A shallow face of β-strands and loops, with exposed tryptophans among small polar side chains, poses an awkward chemical problem: a binder has to cover the aromatic rings without stranding polar groups away from water. The site here belonged to a cellulose binding domain-containing protein from Micromonospora, and the binder was a helical miniprotein of 64 residues. All structures and binding outcomes below came from computation, and none was measured.

Target sequence: MNVLAPGGHRGLGVLGPPRRSPSPPASTCALRFSKDTDWGNGYVATVEIVNTGASALDGWTLTWTWPTGWQQVSSGWSANWSQVGTEVRVTSTPDNRRLAAGGGSTSAGFVGTYSGPNVLPGAFRLNGTVCTTR

Starting design: MEEDYEEMLRLMEEVFPREEFEKLKAKFRKVIEEMKNPEDVEKFFEAVKANLRELLRRRRRRRQ

Structure prediction before any mutation:
């Protein structure tokens, strides 16, 4: 009987509740950032977006902030890509806007450029919610 | 499309030593093969060419 159990108790010290299963992950999304190749001032990368939440998404926006002022998305595919200052915005297309609950995923790619240290973003947000990174 | 690809290759040959050029060419071919939309391929070529032209501009400035 190592399956999921009902929700936990509140008000610690109240009448003893039953055992709890391990909590599921807190986040509702996961993001994998993979650099496919890098040639010294430019690179190709892929982002994989996974909906780990309980509700399907219909339309999504992935955002992150570059840590430096010289990191740029030069072009991207399989999504609508833009960058203003250090903020990157990646939005769904009609072909990939639907992400099923519980693991629906899609990928998009881009050419990135840099003229100083190429530092990974500290966080990725999907529809405003911080994702776990894989 | 063929003209954009060949121009990218010419820029790559100018920027990279032969061994690195051959490795990057193979990797870029794999990336392009995964693209289903011709417009994405065009944008990829434009992005890479722009980056390589900037690299060449910097090299010329450093030699000045």
């Amino acid at each position: 009987m190592n399956v999921l159990a009902p929700g936990g108790h509140r008000g610690l010290g109240v009448l003893g509740p039953p055992r709890r299963s391990p909590s599921p992950p807190a986040s509702t999304c996961a993001l994998r950032f993979s650099k496919d190749t890098d040639w010294g001032n430019g690179y190709v990368a892929t982002v994989e977006i996974v909906n780990t939440g309980a509700s399907a998404l219909d339309g999504w926006t992935l955002t992150w902030t570059w840590p430096t002022g010289w990191q740029q998305v030069s072009s991207g595919w399989s999504a609508n890509w833009s960058q203003v200052g250090t903020e990157v915005r990646v939005t769904s297309t009609p072909d990939n806007r639907r992400l099923a609950a519980g693991g629906g995923s899609t990928s998009a790619g881009f050419v990135g450029t840099y003229s100083g240290p190429n530092v990974l973003p500290g966080a990725f947000r999907l529809n405003g919610t911080v994702c776990t990174t894989r | 499309m063929e003209e954009d690809y060949e121009e990218m290759l010419r820029l790559m040959e100018e920027v990279f030593p032969r061994e690195e050029f051959e490795k990057l060419k193979a990797k870029f071919r794999k990336v392009i093969e995964e693209m289903k939309n011709p417009e994405d391929v065009e944008k990829f070529f434009e992005a890479v060419k722009a980056n390589l032209r900037e690299l060449l501009r910097r090299r010329r400035r450093r030699r000045q």

At the start, the binder's Phe16, Leu24 and Phe28 lay against the target's Trp39, and its Val31, Met35, Asp40 and Phe44 against the target's Trp77. Its third helix continued past target residues Val111, Thr113 and Asn41. Each round altered the working design, the best found up to that point. Changed residues are always the binder's, and the residues they touch are the target's.

Round 1 combined K27S and V48W. Lys27, on helix 2, had rested on the target's Thr37, while Val48, on helix 3, only grazed Val111. Predicted affinity was far lower, and no reliable binding pose emerged. Serine may have been too short to cover Thr37, or tryptophan too bulky for its place.

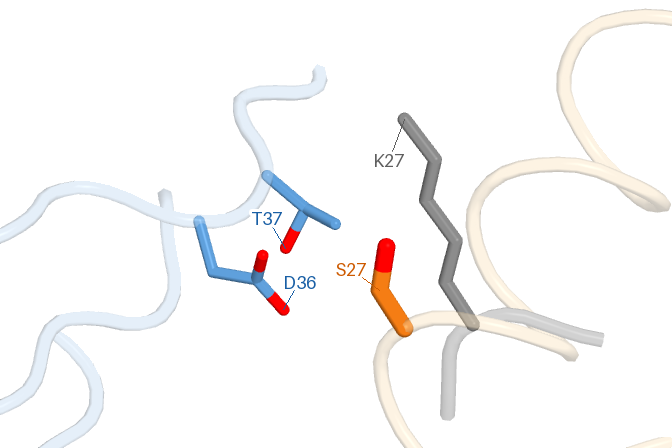
K27S beside the target's Asp36 and Thr37, with the old side chain gray, the new one orange and target residues blue. Each close-up shows one of several predicted models, with close polar atoms joined by dashes; only those that persist from model to model count as bonds in the text.

Round 2 made D40V and F44I on helix 3. Asp40 had touched the target's Trp77, and Phe44 had spanned Val44, Trp77 and Val111. The variant was predicted to bind far worse and could not be placed with confidence. Both replacements branch close to the backbone, which may have cost reach and helix stability.

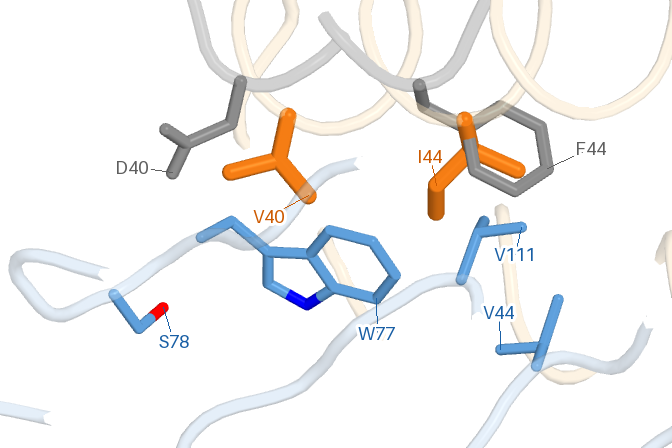
F44I and D40V with target residues Val44, Trp77, Ser78 and Val111.

Round 3 brought F16I, K27A and F44Q. The old side chains had covered the target's Trp39, its Thr37 and the patch around Trp77, respectively. Modelled affinity fell steeply, leaving the pose uncertain. Two aromatic rings went at once, so lost nonpolar surface was a plausible cause.

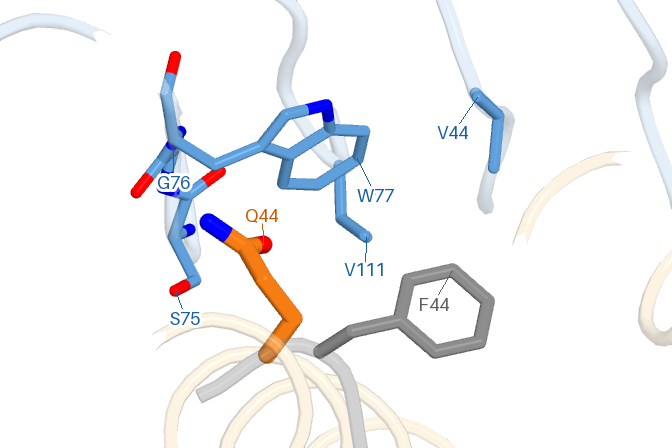
F44Q, overlaid on the earlier pose, with the target's Val44, Trp77 and Val111.

Round 4 tried V31F, V48A and L52A. Val31 had sat against the target's Val44 and Trp77, while Val48 and Leu52 brushed Val111 and Trp39, respectively. This design was predicted to bind much worse, with no dependable pose. The new ring may have crowded the interface, or the alanines may have hollowed out the binder's own packing.

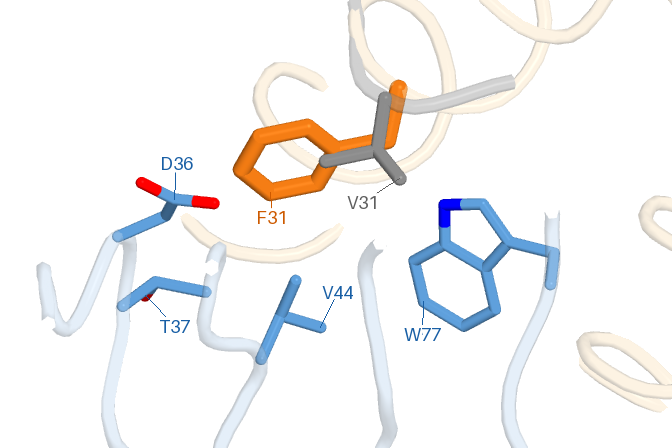
V31F, overlaid on the earlier pose, near the target's Val44 and Trp77.

Round 5 paired L24M with R62A. Leu24, on helix 2, had leaned on the target's Trp39, and Arg62, near the binder's C-terminus, had no lasting partner. Predicted affinity was higher, and both changes entered the working design. Met24 kept Trp39 and also reached Thr37, while Ala62 stayed clear of the target. Methionine's longer, flexible chain was the likelier contributor, although it was not tested alone.

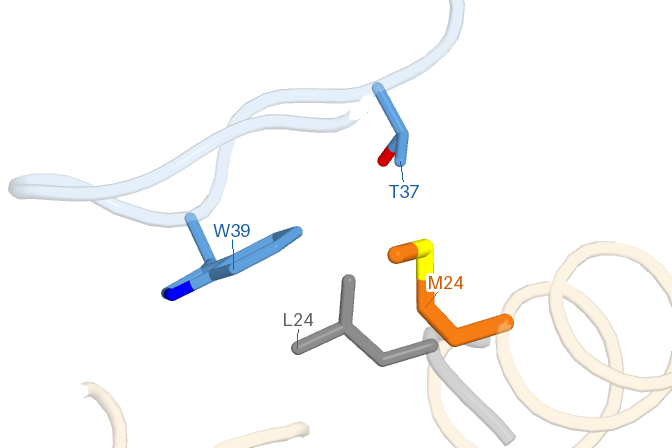
L24M with the target's Thr37 and Trp39.

Round 6 tested A47M. The methyl group of Ala47, on helix 3, had fitted against the target's Ser74 and Val111. The result was a far lower predicted affinity. Met47 touched Ser74 and Ser75 but not Val111, and the binder's Asn51 lost Thr113. The helix probably ran too close to the strands here to accommodate a long side chain.

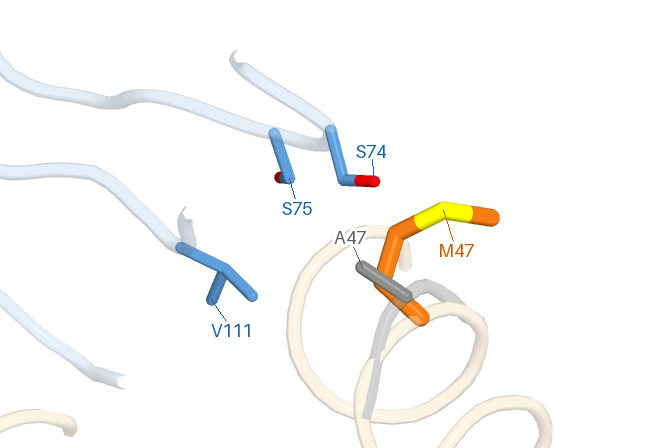
A47M with the target's Ser74, Ser75 and Val111.

Round 7 introduced K43E and L55Y on helix 3. Lys43 had only skimmed the target's Ser75, whereas Leu55 had lain against Trp39 and Asn41. The pair was predicted to bind far worse. The binder shifted, with Glu43 meeting Trp77 and Tyr55 keeping only Asn41. Its Asp40 gained a hydrogen bond to Ser78 and its Phe28 reached Thr37, but Phe28 left Trp39, Val31 left Trp77 and Phe44 left Val111. The new contacts apparently could not repay that nonpolar packing.

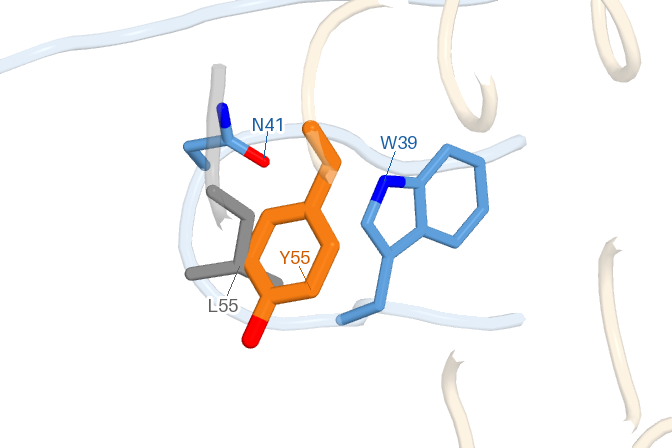
L55Y with the target's Trp39 and Asn41.

Round 8 made M35Y in the loop after helix 2, where Met35 had rested on the target's Trp77. Computed affinity dropped sharply, and no convincing pose remained. Tyrosine can stack on tryptophan, but its rigid ring perhaps could not follow the path of the flexible methionine.

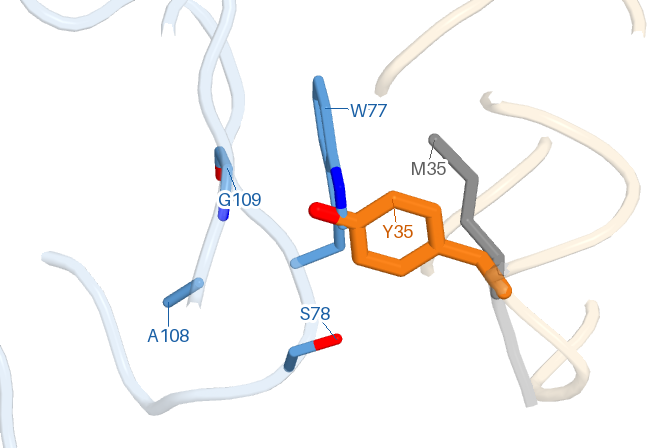
M35Y, overlaid on the earlier pose, near the target's Trp77 and Ser78.

Round 9 tried N51Q on helix 3. Asn51 had hydrogen-bonded to the target's Trp39 and the backbone of Asn41, while packing against both residues and Thr113. The variant was predicted to bind much worse. Gln51 still touched Trp39 and Thr113 but made neither hydrogen bond, and the binder's Ala47 lost Ser74, although its Phe28 gained Thr37. One extra methylene probably carried the amide past its partners.

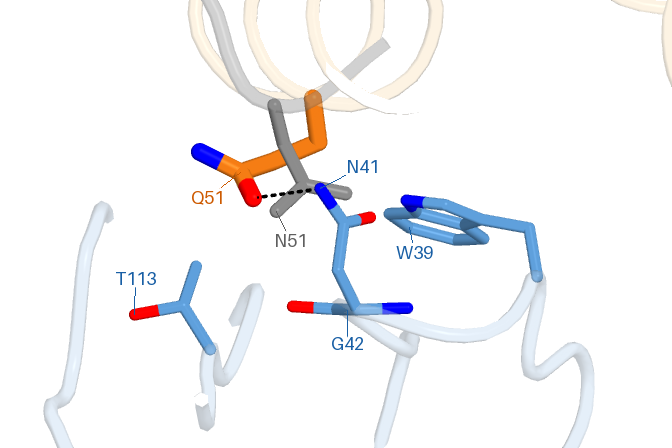
N51Q with the target's Trp39, Asn41 and Thr113.

Round 10 combined K43A and N51K, replacing the lysine that skimmed the target's Ser75 and the asparagine bonded to Trp39 and Asn41. Predicted affinity was far lower, with the binder's placement unresolved. A long, charged side chain probably suited the confined polar site at position 51 poorly, though K43A may have contributed.

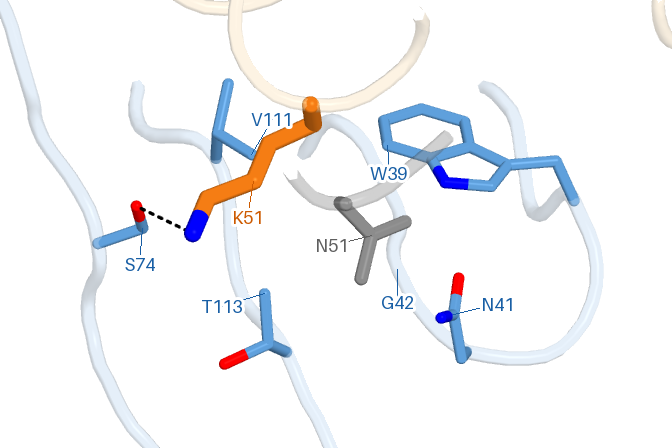
N51K with the target's Trp39, Asn41 and Thr113.

Round 11 tested F44R. In the working design, Phe44 lay on the target's Trp77 and Val111. The model predicted much worse binding and gave no trustworthy pose. Arginine can pair with an indole ring, but here its charge would probably have been buried among nonpolar groups.

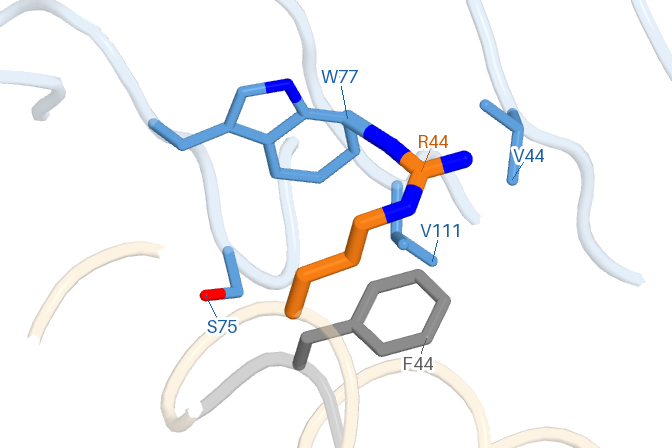
F44R with the target's Val44, Trp77 and Val111.

Round 12 made K36L at a loop position with no persistent target contact. This variant was predicted to bind far worse and lacked a credible pose. The contacts did not explain why, though an effect on the binder's loop was possible.

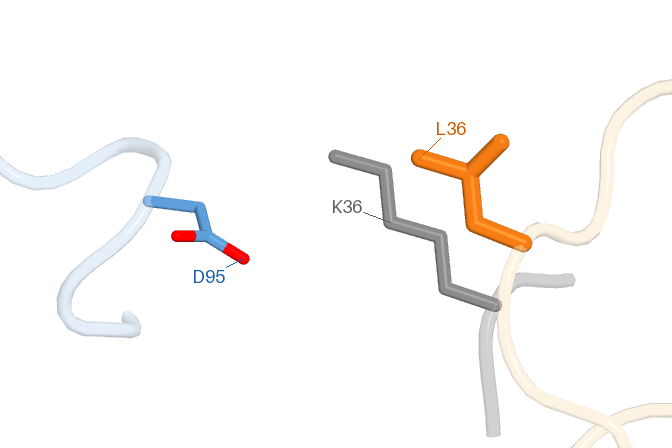
K36L with the target's Asp95.

Round 13 brought M35I and D40I, at two positions that had both touched the target's Trp77. Predicted affinity fell a long way, and no well-defined complex formed. The stiff, branched isoleucines may have fitted the ring poorly or disturbed the turn into helix 3.

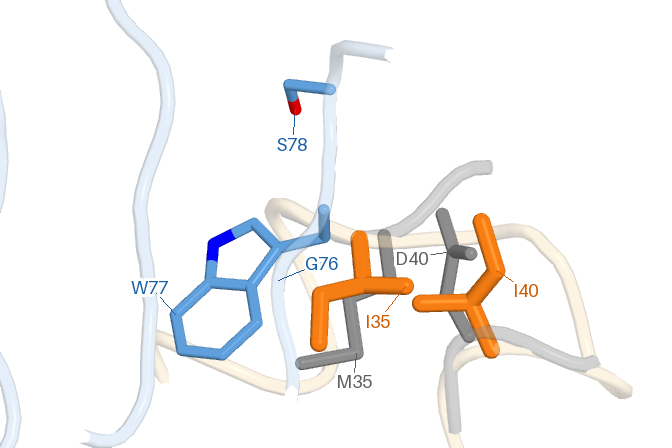
D40I and M35I, overlaid on the earlier pose, with the target's Gly76, Trp77 and Ser78.

Round 14 combined A47L, E54I and L55H along helix 3. Ala47 had met the target's Ser74 and Val111, Glu54 had just reached Asn41, and Leu55 had covered Trp39 and Asn41. The design was predicted to bind far worse, without a reliable pose. Crowding at position 47 would agree with round 6, but the three effects could not be separated.

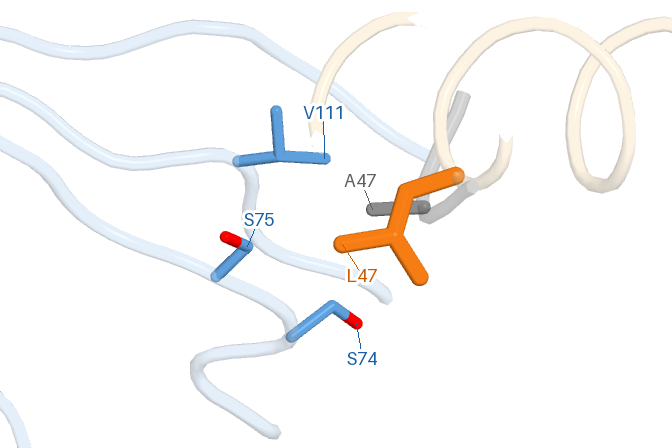
A47L with the target's Ser74, Ser75 and Val111.

Round 15 tried E54M alone, replacing that marginal contact with the target's Asn41. Predicted affinity was much lower. Met54 found no regular partner, and so small a contact loss hardly explained the result. The glutamate may have mattered through its charge or by stabilizing the arginine-rich end of its helix.

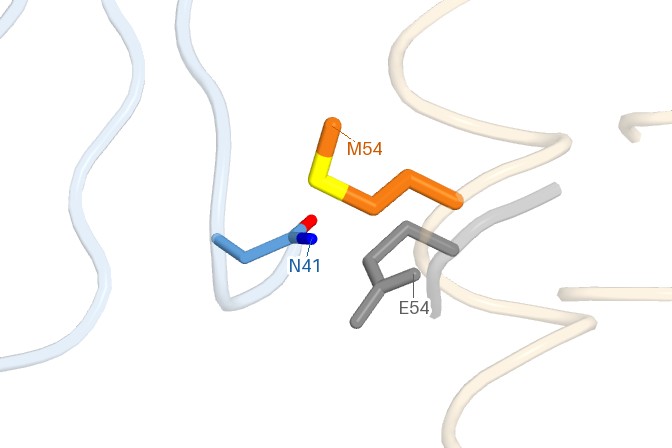
E54M with the target's Asn41.

Round 16 made N51S, again at the asparagine bonded to the target's Trp39 and Asn41. The variant was predicted to bind better and became the working design. Ser51 retained hydrogen bonds to both, the one to Asn41 involving backbone, and the binder's Val48 now packed against Trp39. Unlike glutamine or lysine, the small hydroxyl side chain probably satisfied the polar partners while letting the helix settle closer.

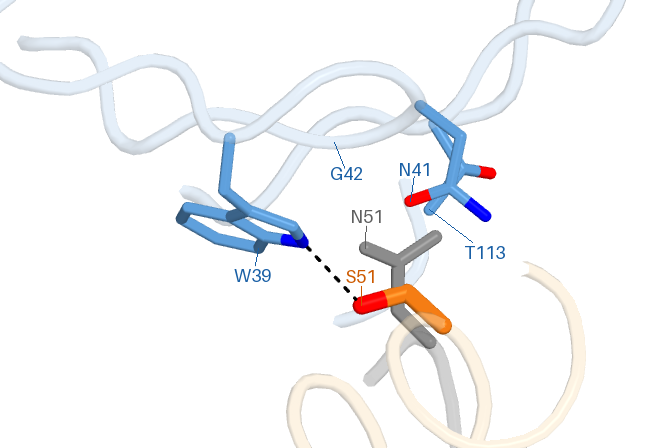
N51S with the target's Trp39, Asn41 and Thr113.

Round 17 tested E34R on helix 2, where Glu34 had no sustained target contact. Predicted affinity was essentially unchanged, and the change was not kept. Arg34 merely brushed the target's Ser78, while the binder's Lys27 lost Thr37. The new charge seemed to have found no useful partner.

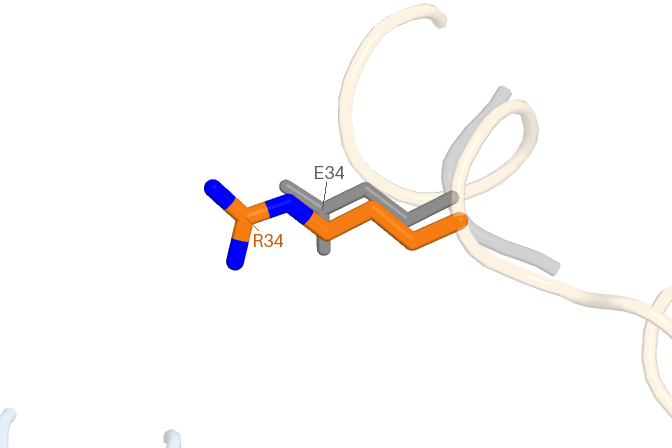
E34R, with no target residue close enough to be drawn.

Round 18 paired A47G with L52P. Ala47 had packed against the target's Ser74 and Val111, and Leu52 now lay on Trp39. The pair was predicted to bind far worse. Gly47 and the binder's Lys43 made backbone hydrogen bonds to Ser74 and Ser75, respectively, but the packing at position 47 vanished and Pro52 lost Trp39. Glycine and proline both tend to destabilize helices, which probably added to the cost.

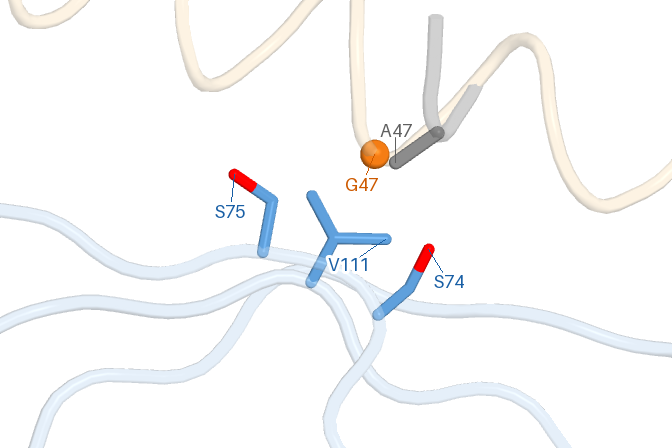
A47G with the target's Ser74, Ser75 and Val111.

Round 19 combined V31I, E34R and F44M. Val31 had touched the target's Trp77, Glu34 had no steady partner, and Phe44 had covered Trp77 and Val111. Predicted affinity rose, and all three changes were kept. Ile31 packed against the target's Val44, Met44 stayed on Trp77, Arg34 formed a salt bridge with Asp36, and the binder's Phe28 gained Thr37. Since E34R alone had made no difference, the repacking may have brought it within reach of Asp36, but no single change could be credited. Methionine, unlike the earlier replacements at position 44, was both nonpolar and unbranched.

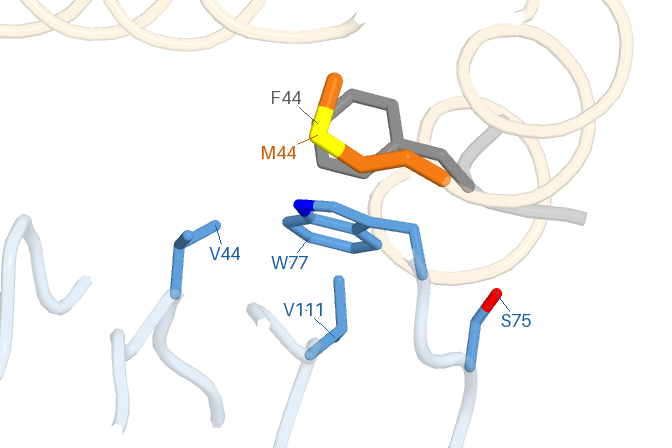
F44M with the target's Val44, Trp77 and Val111.

That design was the best overall, carrying L24M, V31I, E34R, F44M, N51S and R62A. It had a confidently modelled interface and was predicted to bind far better than the starting design.

Final design: MEEDYEEMLRLMEEVFPREEFEKMKAKFRKIIERMKNPEDVEKMFEAVKASLRELLRRRRRARQ

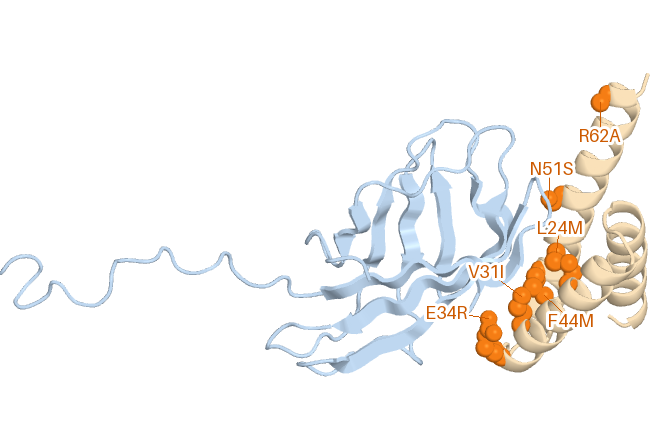
The final complex, with the target pale blue, the binder pale orange and side chains that differ from the start as orange spheres.

For this target, the predictions favored broad nonpolar cover of both tryptophans. The target's Trp39 was surrounded by binder residues Phe16, Met24, Phe28, Val48, Leu52 and Leu55, and its Trp77 by Met35, Asp40 and Met44. Between them, the binder's Ile31 and Phe28 covered the target's Val44. Where helix 3 ran close to the target, small side chains were preferred: alanine at position 47 against Ser74 and Val111, and serine at 51 for hydrogen bonds to Trp39 and Asn41. Arginine at 34 could pair with the target's Asp36, but accompanied a predicted gain only alongside Ile31 and Met44.

The predictions argued against long side chains at binder positions 47 and 51, arginine at 44 and tyrosine at 35. Less directly, they disfavored β-branched residues at 35, 40 and 44, and glycine or proline within helix 3. They also favored keeping the binder's Lys36 and Glu54, whose nonpolar replacements were costly even though neither had much contact with the target.